# Side-chain changes in a minibinder against a Burkholderiaceae histidine kinase

The target is a histidine kinase from Burkholderiaceae, and the sequence used may represent a single domain of it.

Target sequence: MANLVVVDDEPLVTDFLKFLLQDLGHVVHAASNGADGLQTIQRIRPSLVVTDFMMPVSSGVDLARALSGDDDFRRIPIVLCSAAPHAIDPADRALFAAILQKPYPPYRLIELVTLHVERGGAGLRGQP

The binding site combines a helical stretch, including target L12, F16 and F19, with the loop and helix spanning K102 to Y107. An 80-residue minibinder faces it with helices 1 and 3.

Starting binder: QLKEIKKKWLKLMYKIVKKEYEGEDVEEAIEELREEFEEDAKEEGLSKEELKEIFAKVVNVFEEFMGKDIAKKIMEVIKQ

Predicted starting complex, target first:
Amino acid sequence: MANLVVVDDEPLVTDFLKFLLQDLGHVVHAASNGADGLQTIQRIRPSLVVTDFMMPVSSGVDLARALSGDDDFRRIPIVLCSAAPHAIDPADRALFAAILQKPYPPYRLIELVTLHVERGGAGLRGQP
Amino acid sequence: QLKEIKKKWLKLMYKIVKKEYEGEDVEEAIEELREEFEEDAKEEGLSKEELKEIFAKVVNVFEEFMGKDIAKKIMEVIKQ
Repeated sequence: MANLVVVDDEPLVTDFLKFLLQDLGHVVHAASNGADGLQTIQRIRPSLVVTDFMMPVSSGVDLARALSGDDDFRRIPIVLCSAAPHAIDPADRALFAAILQKPYPPYRLIELVTLHVERGGAGLRGQP
Repeated sequence: QLKEIKKKWLKLMYKIVKKEYEGEDVEEAIEELREEFEEDAKEEGLSKEELKEIFAKVVNVFEEFMGKDIAKKIMEVIKQ
């Protein structure tokens, strides 16, 4: 179906997200922080990224900012998972195709991934 | 070995969350997880107390997908 990158510093989370999304037929690659995520995204060129916000070394917002500055990658839809989405700078919210507030049921992530993979591959970034 | 056991527990916890979300009774699914934990405790090279600590860490991580109420119910698996 599609290549996805999931970024989270907790290996159990990335293992679960791999289980969840690969069961849907996607190929999932894991990264442990924003810097590792950036390198993985540059190598894989995924159809969609799921990233946690608070990670050591480099955050999910740091990752999104780096991608937005690169014409090769700025169109990739990014789903941000955050315990405090209201604390995210409004200017940074535009970097994300969606923001999921923790805790979130896994079906909500499945819906977002399915939607943006189907639309994001043709340059549908920014579609509400 | 332990990685595979954690994956198995995560899959069962996902089943519990799915049932809760669908409005179904979760107690039978929680009992299935309890039975699996007890079988793992008999077969692993770790003590039961060490396995309980690992189980608690898995539940704590998975809380972001289930919330505190269901996580508390699942923690009863190791309190007997």

All structures and binding outcomes described here are computational predictions, not measurements. Every change is in the binder, and each mutant is compared with the parent sequence, the best design up to that point.

## 1. L10→G

In helix 1, L10→G is predicted to be deleterious. The leucine only grazes target L12, and the glycine only grazes target F16. With so little contact at stake, the cost may come from glycine's tendency to destabilize helices.

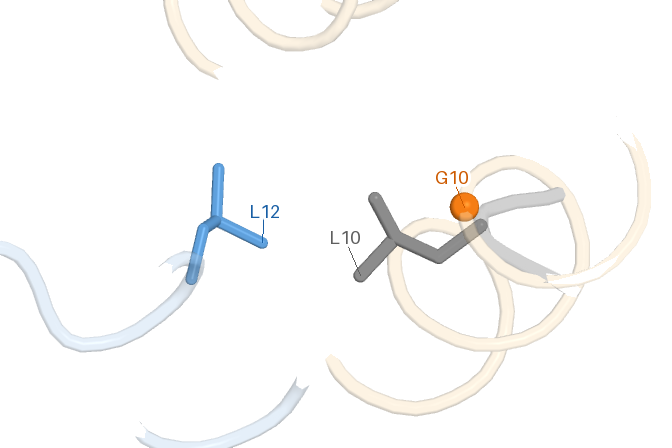
L10→G beside target L12, with the old side chain gray, the new one orange and target residues blue. These views use one predicted model apiece and draw its polar contacts as dashes; the text counts only contacts that most of the models share.

## 2. E64→Q

E64→Q, in helix 3, is predicted to be beneficial. The glutamate forms a salt bridge with target K102 but also lies near the negatively charged target D8. Glutamine gives up the bridge while keeping the packing against K102 and a backbone hydrogen bond with target Y104. Relief of the repulsion probably outweighs the lost ion pair. This mutant becomes the parent sequence.

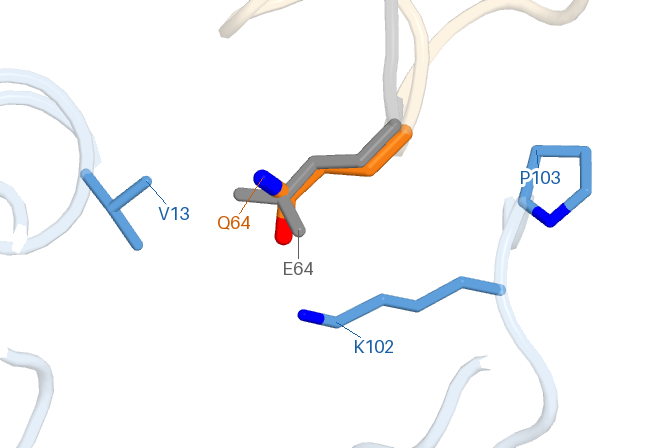
E64→Q with target V13, K102 and P103.

## 3. K6→Q/L10→I/F65→L

This combination in helices 1 and 3 is predicted to be strongly damaging. Q6 still touches target L12, while I10 shifts from L12 to target F16 and F19. Leucine at 65 keeps target F16 and Y104, adding a backbone hydrogen bond with the latter, but misses L17 and P106. Binder Q64 also loses its contacts. The smaller side chain may underfill the hydrophobic space around position 65, although no change is isolated.

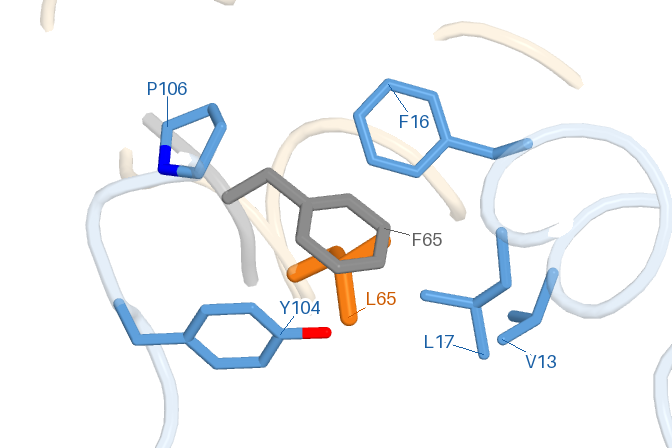
F65→L with target V13, F16, L17, Y104 and P106.

## 4. K11→I/Y14→L/F65→G

Together, these changes in helices 1 and 3 are predicted to be severely deleterious. In the parent sequence, K11 lies against target F19, Y14 covers target F16, F19, L20 and P106, and F65 meets target F16, L17, Y104 and P106. The mutant cannot be placed reliably, so its contacts are unknown. Removing both aromatic rings plausibly strips away too much hydrophobic surface.

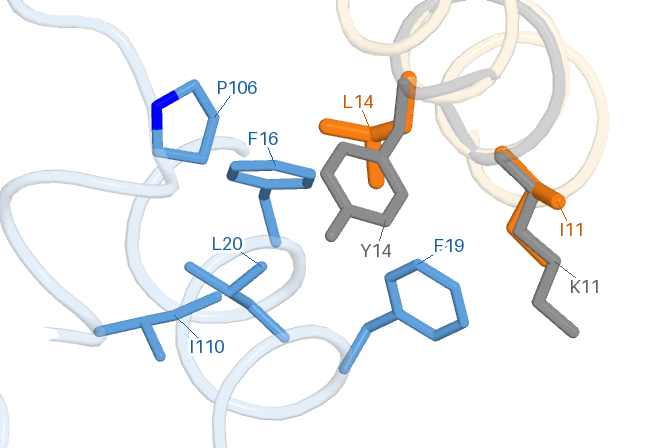
Y14→L and K11→I, overlaid on the earlier design's pose, with target F16, F19, L20, P106 and I110.

## 5. F62→Y

F62→Y in helix 3 is predicted to be highly damaging. Both rings rest on target F16, and tyrosine adds packing and a hydrogen bond to the backbone of target L12. Elsewhere, binder Y14 loses target P106. The hydroxyl may be awkward to accommodate in this nonpolar spot, even with a bonding partner.

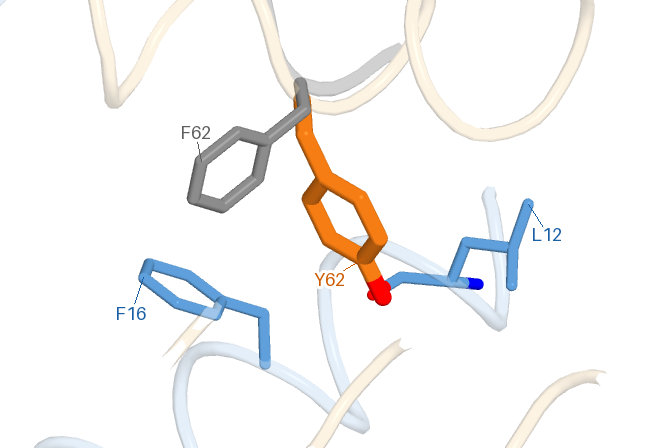
F62→Y with target L12 and F16.

## 6. L10→M/F62→E/E63→K

The joint effect of these changes in helices 1 and 3 is predicted to be deleterious. M10 trades target L12 for D15 and F16, and position 63 only brushes target P103 with either charge. E62 still meets target F16, but a carboxylate against an aromatic face is probably costly to desolvate. The individual contributions are unresolved.

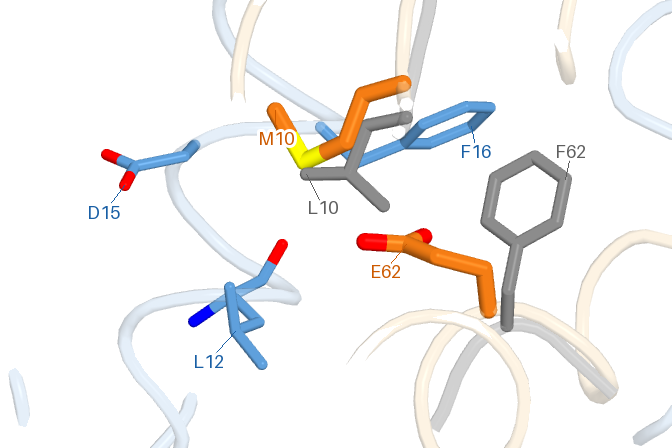
L10→M and F62→E with target L12, D15 and F16.

## 7. Y21→M

Y21→M, in helix 1, is predicted to be damaging. Tyrosine packs against target Y107, whereas methionine contacts target P106 instead, and binder Q64 loses target K102. A flexible chain is probably a poor substitute for ring-to-ring packing.

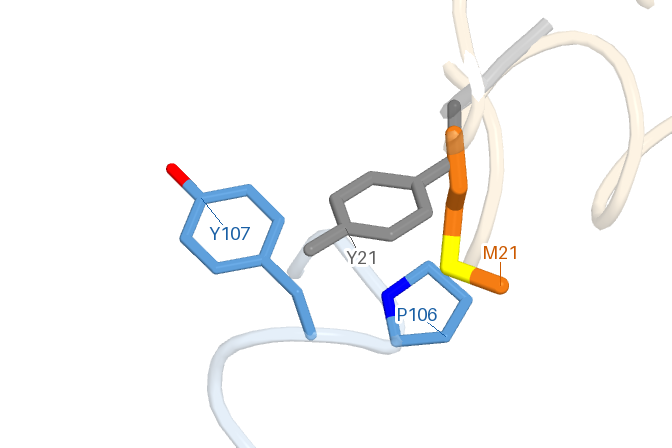
Y21→M with target P106 and Y107, the old binder overlaid on the new pose.

## 8. E35→K/V61→I/F62→I

This set of changes is predicted to be advantageous. Position 35, in helix 2, has no persistent target contact. In helix 3, I61 keeps target E10 and L12, and I62 keeps target F16. Binder L10 gains target D15, F16 and F19, while K6 loses target L12 and both Y14 and F65 lose target P106.

The isoleucines may let the helices settle more closely around target F16, but no single change can be credited. All three are carried into the new parent sequence.

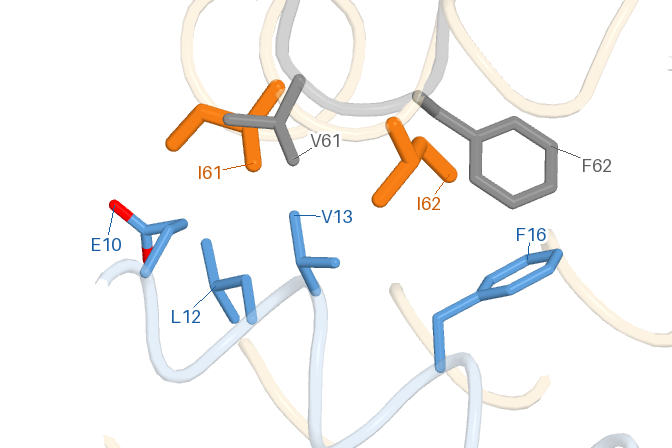
V61→I and F62→I with target E10, L12, V13 and F16.

## 9. K7→H

The helix 1 change K7→H is predicted to be neutral. Lysine scarcely reaches target D15 and F19, while histidine hydrogen-bonds to the first and packs against the second. Such peripheral contacts may gain little over contact with water. The parent sequence keeps K7.

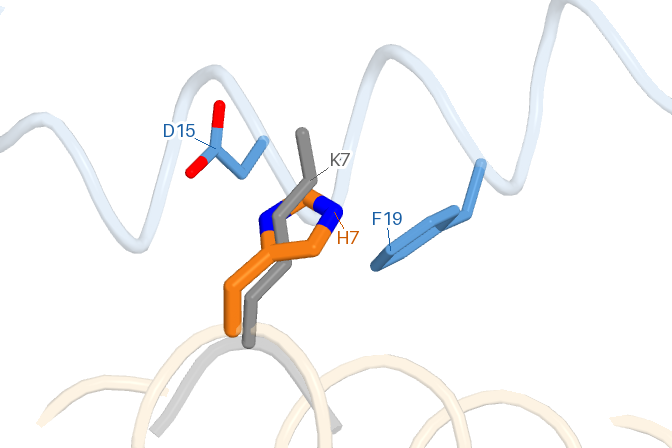
K7→H with target D15 and F19.

## 10. Y21→M

In the current parent sequence, Y21→M is predicted to be deleterious. The helix 1 tyrosine now spans target L20, P106, Y107 and I110, and methionine retains only P106. As in mutant 7, the broad ring appears to suit this patch better.

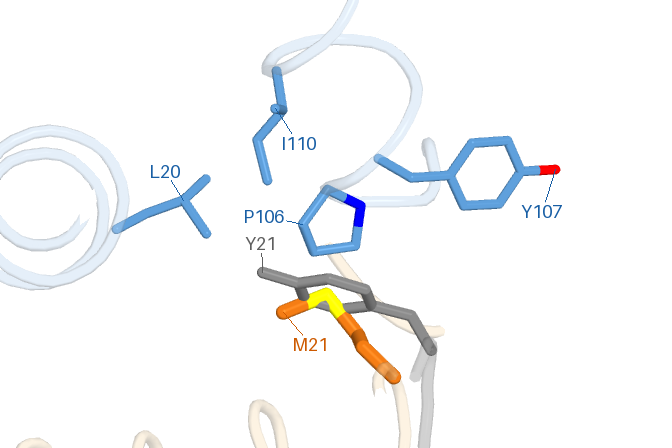
Y21→M with target L20, P106, Y107 and I110.

## 11. K11→E/I61→L/F65→Y

These changes in helices 1 and 3 are predicted to be strongly deleterious as a group. E11 keeps target F19, and L61 keeps target E10 and L12. Y65 retains target V13, F16 and Y104 but loses L17, while binder Y21 loses target P106 and I110. The hydroxyl may fit poorly among hydrophobic neighbors, or the charge reversal at 11 may be unfavorable near target D15 and D23.

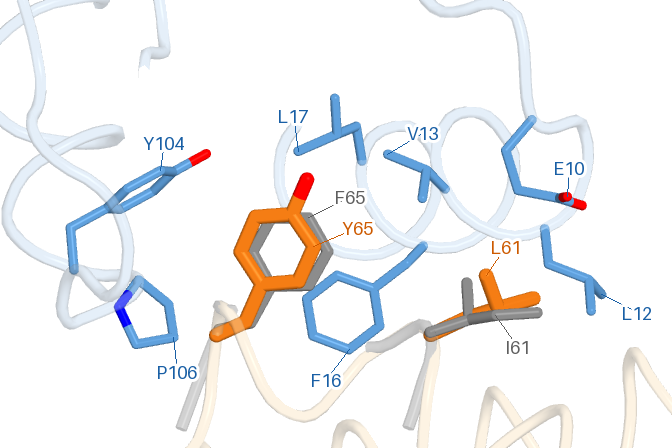
F65→Y and I61→L with target E10, L12, V13, F16, L17, Y104 and P106.

## 12. E63→K

On its own, E63→K in helix 3 is predicted to be tolerated, with no clear gain. Either side chain makes only glancing contact with target P103, which probably explains the indifference to charge. This suggests that the other changes account for mutant 6, although its parent sequence differed. E63 is retained.

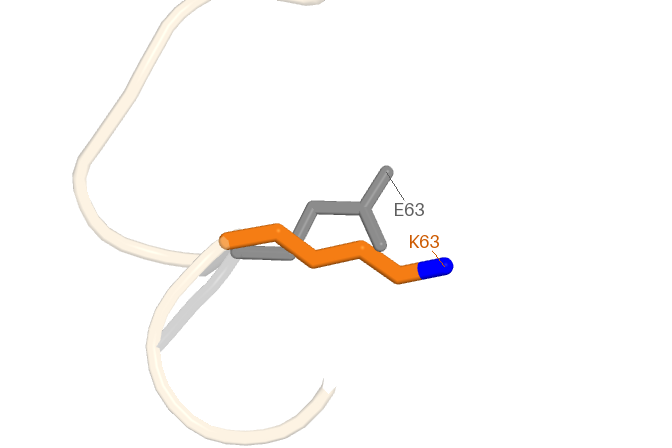
E63→K, with no target residue near enough to be drawn.

## 13. K3→Y

Near the start of helix 1, K3→Y is predicted to be damaging. Lysine has no lasting target contact, whereas tyrosine packs against target P11 and L12 and hydrogen-bonds to D15. Farther along the helix, binder V17 loses target F16 and P106, and Y21 loses P106. The new attachment may tilt the helix away from more valuable packing.

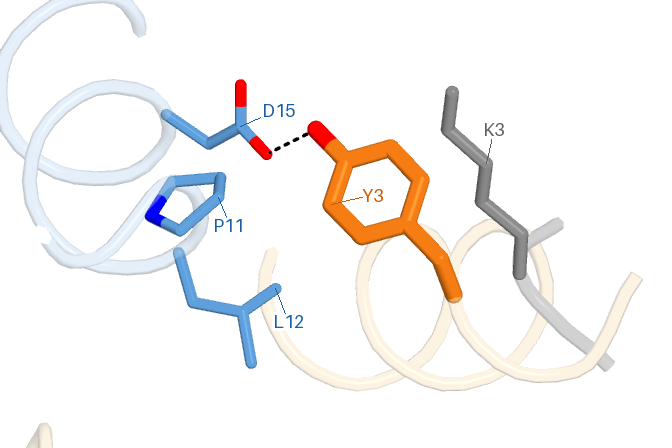
K3→Y with target P11, L12 and D15.

## 14. A41→I/I62→Y/D69→E

This mutant is predicted to be severely damaging. Positions 41 (helix 2) and 69 (helix 4) stay off the interface, and Y62 in helix 3 touches target F16 as isoleucine does. In helix 1, however, L10 loses target D15, V17 loses target F16, and Y14 loses a hydrogen bond to target D23. Mutant 5 makes the tyrosine the likeliest cause, though effects on the fold remain possible.

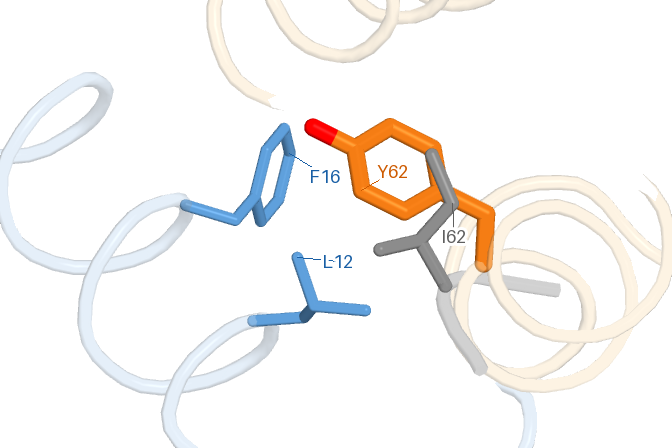
I62→Y with target L12 and F16.

## 15. K3→Y/I54→K/I62→Y

Combined, these changes in helices 1 and 3 are predicted to be highly deleterious. Y3 engages target P11, L12 and D15, position 54 stays clear of the target, and Y62 keeps target F16. Target D23 loses both its hydrogen bond with binder Y14 and its salt bridge with binder K18. Each tyrosine is unfavorable in an earlier single mutant, so both may contribute.

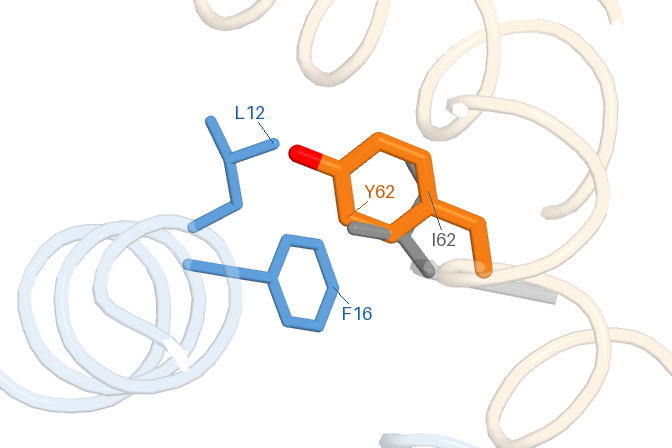
I62→Y with target L12 and F16.

## 16. L10→G

Against the current parent sequence, L10→G is predicted to be strongly damaging. The helix 1 leucine now packs against target L12, D15, F16 and F19, whereas glycine only skims L12 and F19. Binder I62 also loses target F16, and a new salt bridge from binder K57 to target E10 does not compensate. The penalty probably exceeds that of mutant 1 because more packing is now lost.

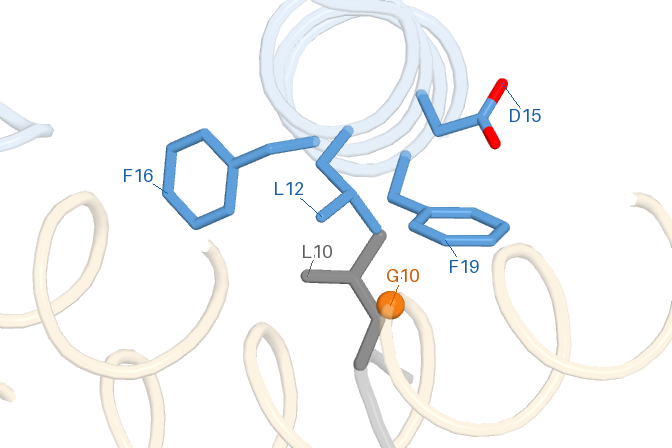
L10→G with target L12, D15, F16 and F19.

## 17. L10→Y/F65→L/M66→I

The combination is predicted to be severely deleterious. In helix 1, Y10 hydrogen-bonds to target D15 but loses L12. L65 keeps the phenylalanine's partners and adds a backbone hydrogen bond with target Y104, while I66, in the loop after helix 3, reaches target P106. Binder Y14 shifts from target F16, F19 and D23 toward P106 and I110. That displacement may be the cost, though it cannot be traced to one change.

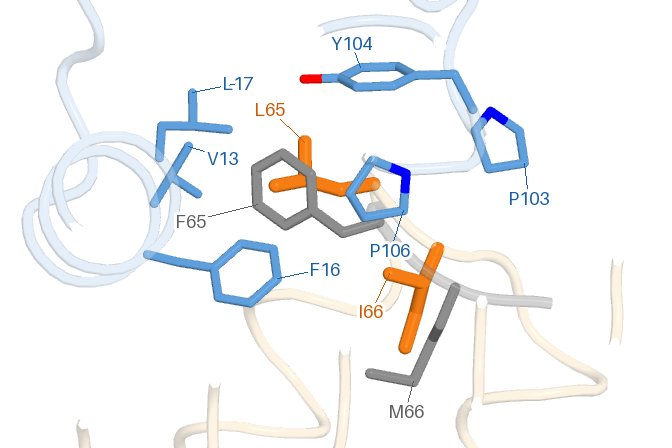
F65→L and M66→I with target V13, F16, L17, P103, Y104 and P106.

## 18. Y14→I

Y14→I, in helix 1, is predicted to be highly damaging. Tyrosine covers target F16, F19 and L20 and hydrogen-bonds to D23. Isoleucine keeps only the phenylalanines, and neighboring binder residues also lose packing. Hydrophobicity alone appears insufficient without the ring's reach and its hydroxyl.

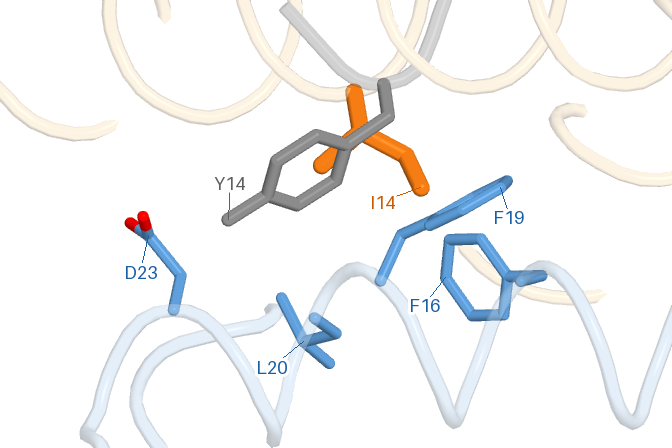
Y14→I with target F16, F19, L20 and D23.

## 19. Y14→V

At the same position, Y14→V is predicted to be deleterious. Valine likewise loses the hydrogen bond to target D23, but it keeps target F16, F19 and L20. Retaining L20, which binder K18 now also touches, may explain why the penalty is milder than with isoleucine.

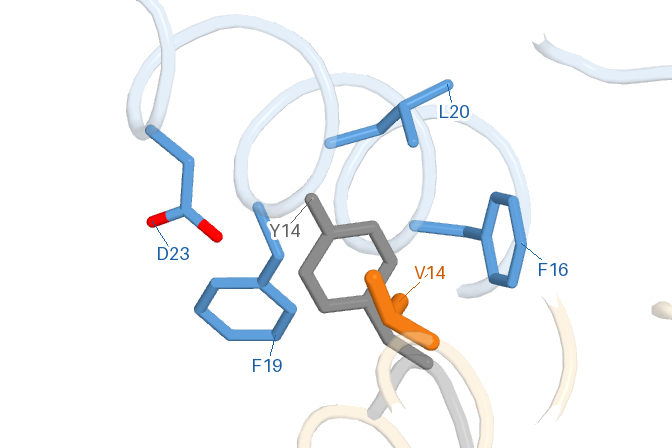
Y14→V with target F16, F19, L20 and D23.

## Final design and interface preferences

The best design overall is mutant 8, which carries E35→K/V61→I/F62→I/E64→Q. It is predicted to be a large improvement on the starting binder, with a confidently modelled interface.

Final binder: QLKEIKKKWLKLMYKIVKKEYEGEDVEEAIEELRKEFEEDAKEEGLSKEELKEIFAKVVNIIEQFMGKDIAKKIMEVIKQ

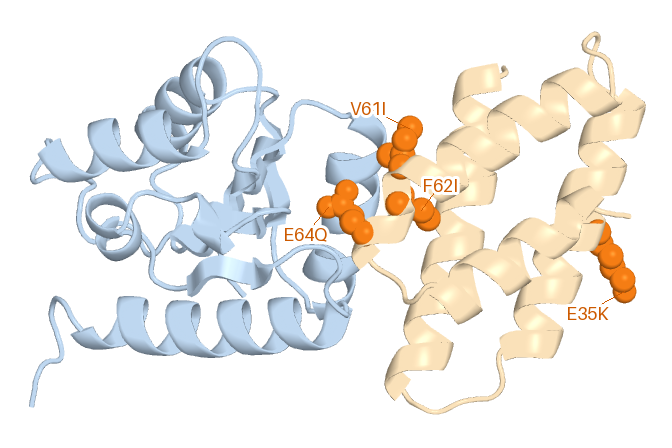
The final complex, with the target pale blue, the binder pale orange and side chains that differ from the start as orange spheres.

The predictions favor hydrophobic packing around target F16, supplied by binder L10, Y14, V17, I62 and F65. In helix 1, they favor leucine at 10 and tyrosine at both 14 and 21. Y14 combines packing with a hydrogen bond to target D23, which also pairs with binder K18, and Y21 covers target L20, P106, Y107 and I110.

In helix 3, the favored arrangement is isoleucine at 61 and 62, uncharged glutamine at 64 near target D8 and K102, and phenylalanine at 65 against target V13, F16, L17 and Y104. The support for the isoleucines and for F65 comes only from combined changes.

The predictions disfavor glycine at 10, the aliphatic replacements tested at 14 and 21, and tyrosine at 3 or 62. Added hydrogen bonds at positions 3, 7 and 62 bring no predicted benefit, so preserving the central packing appears to matter more than adding contacts.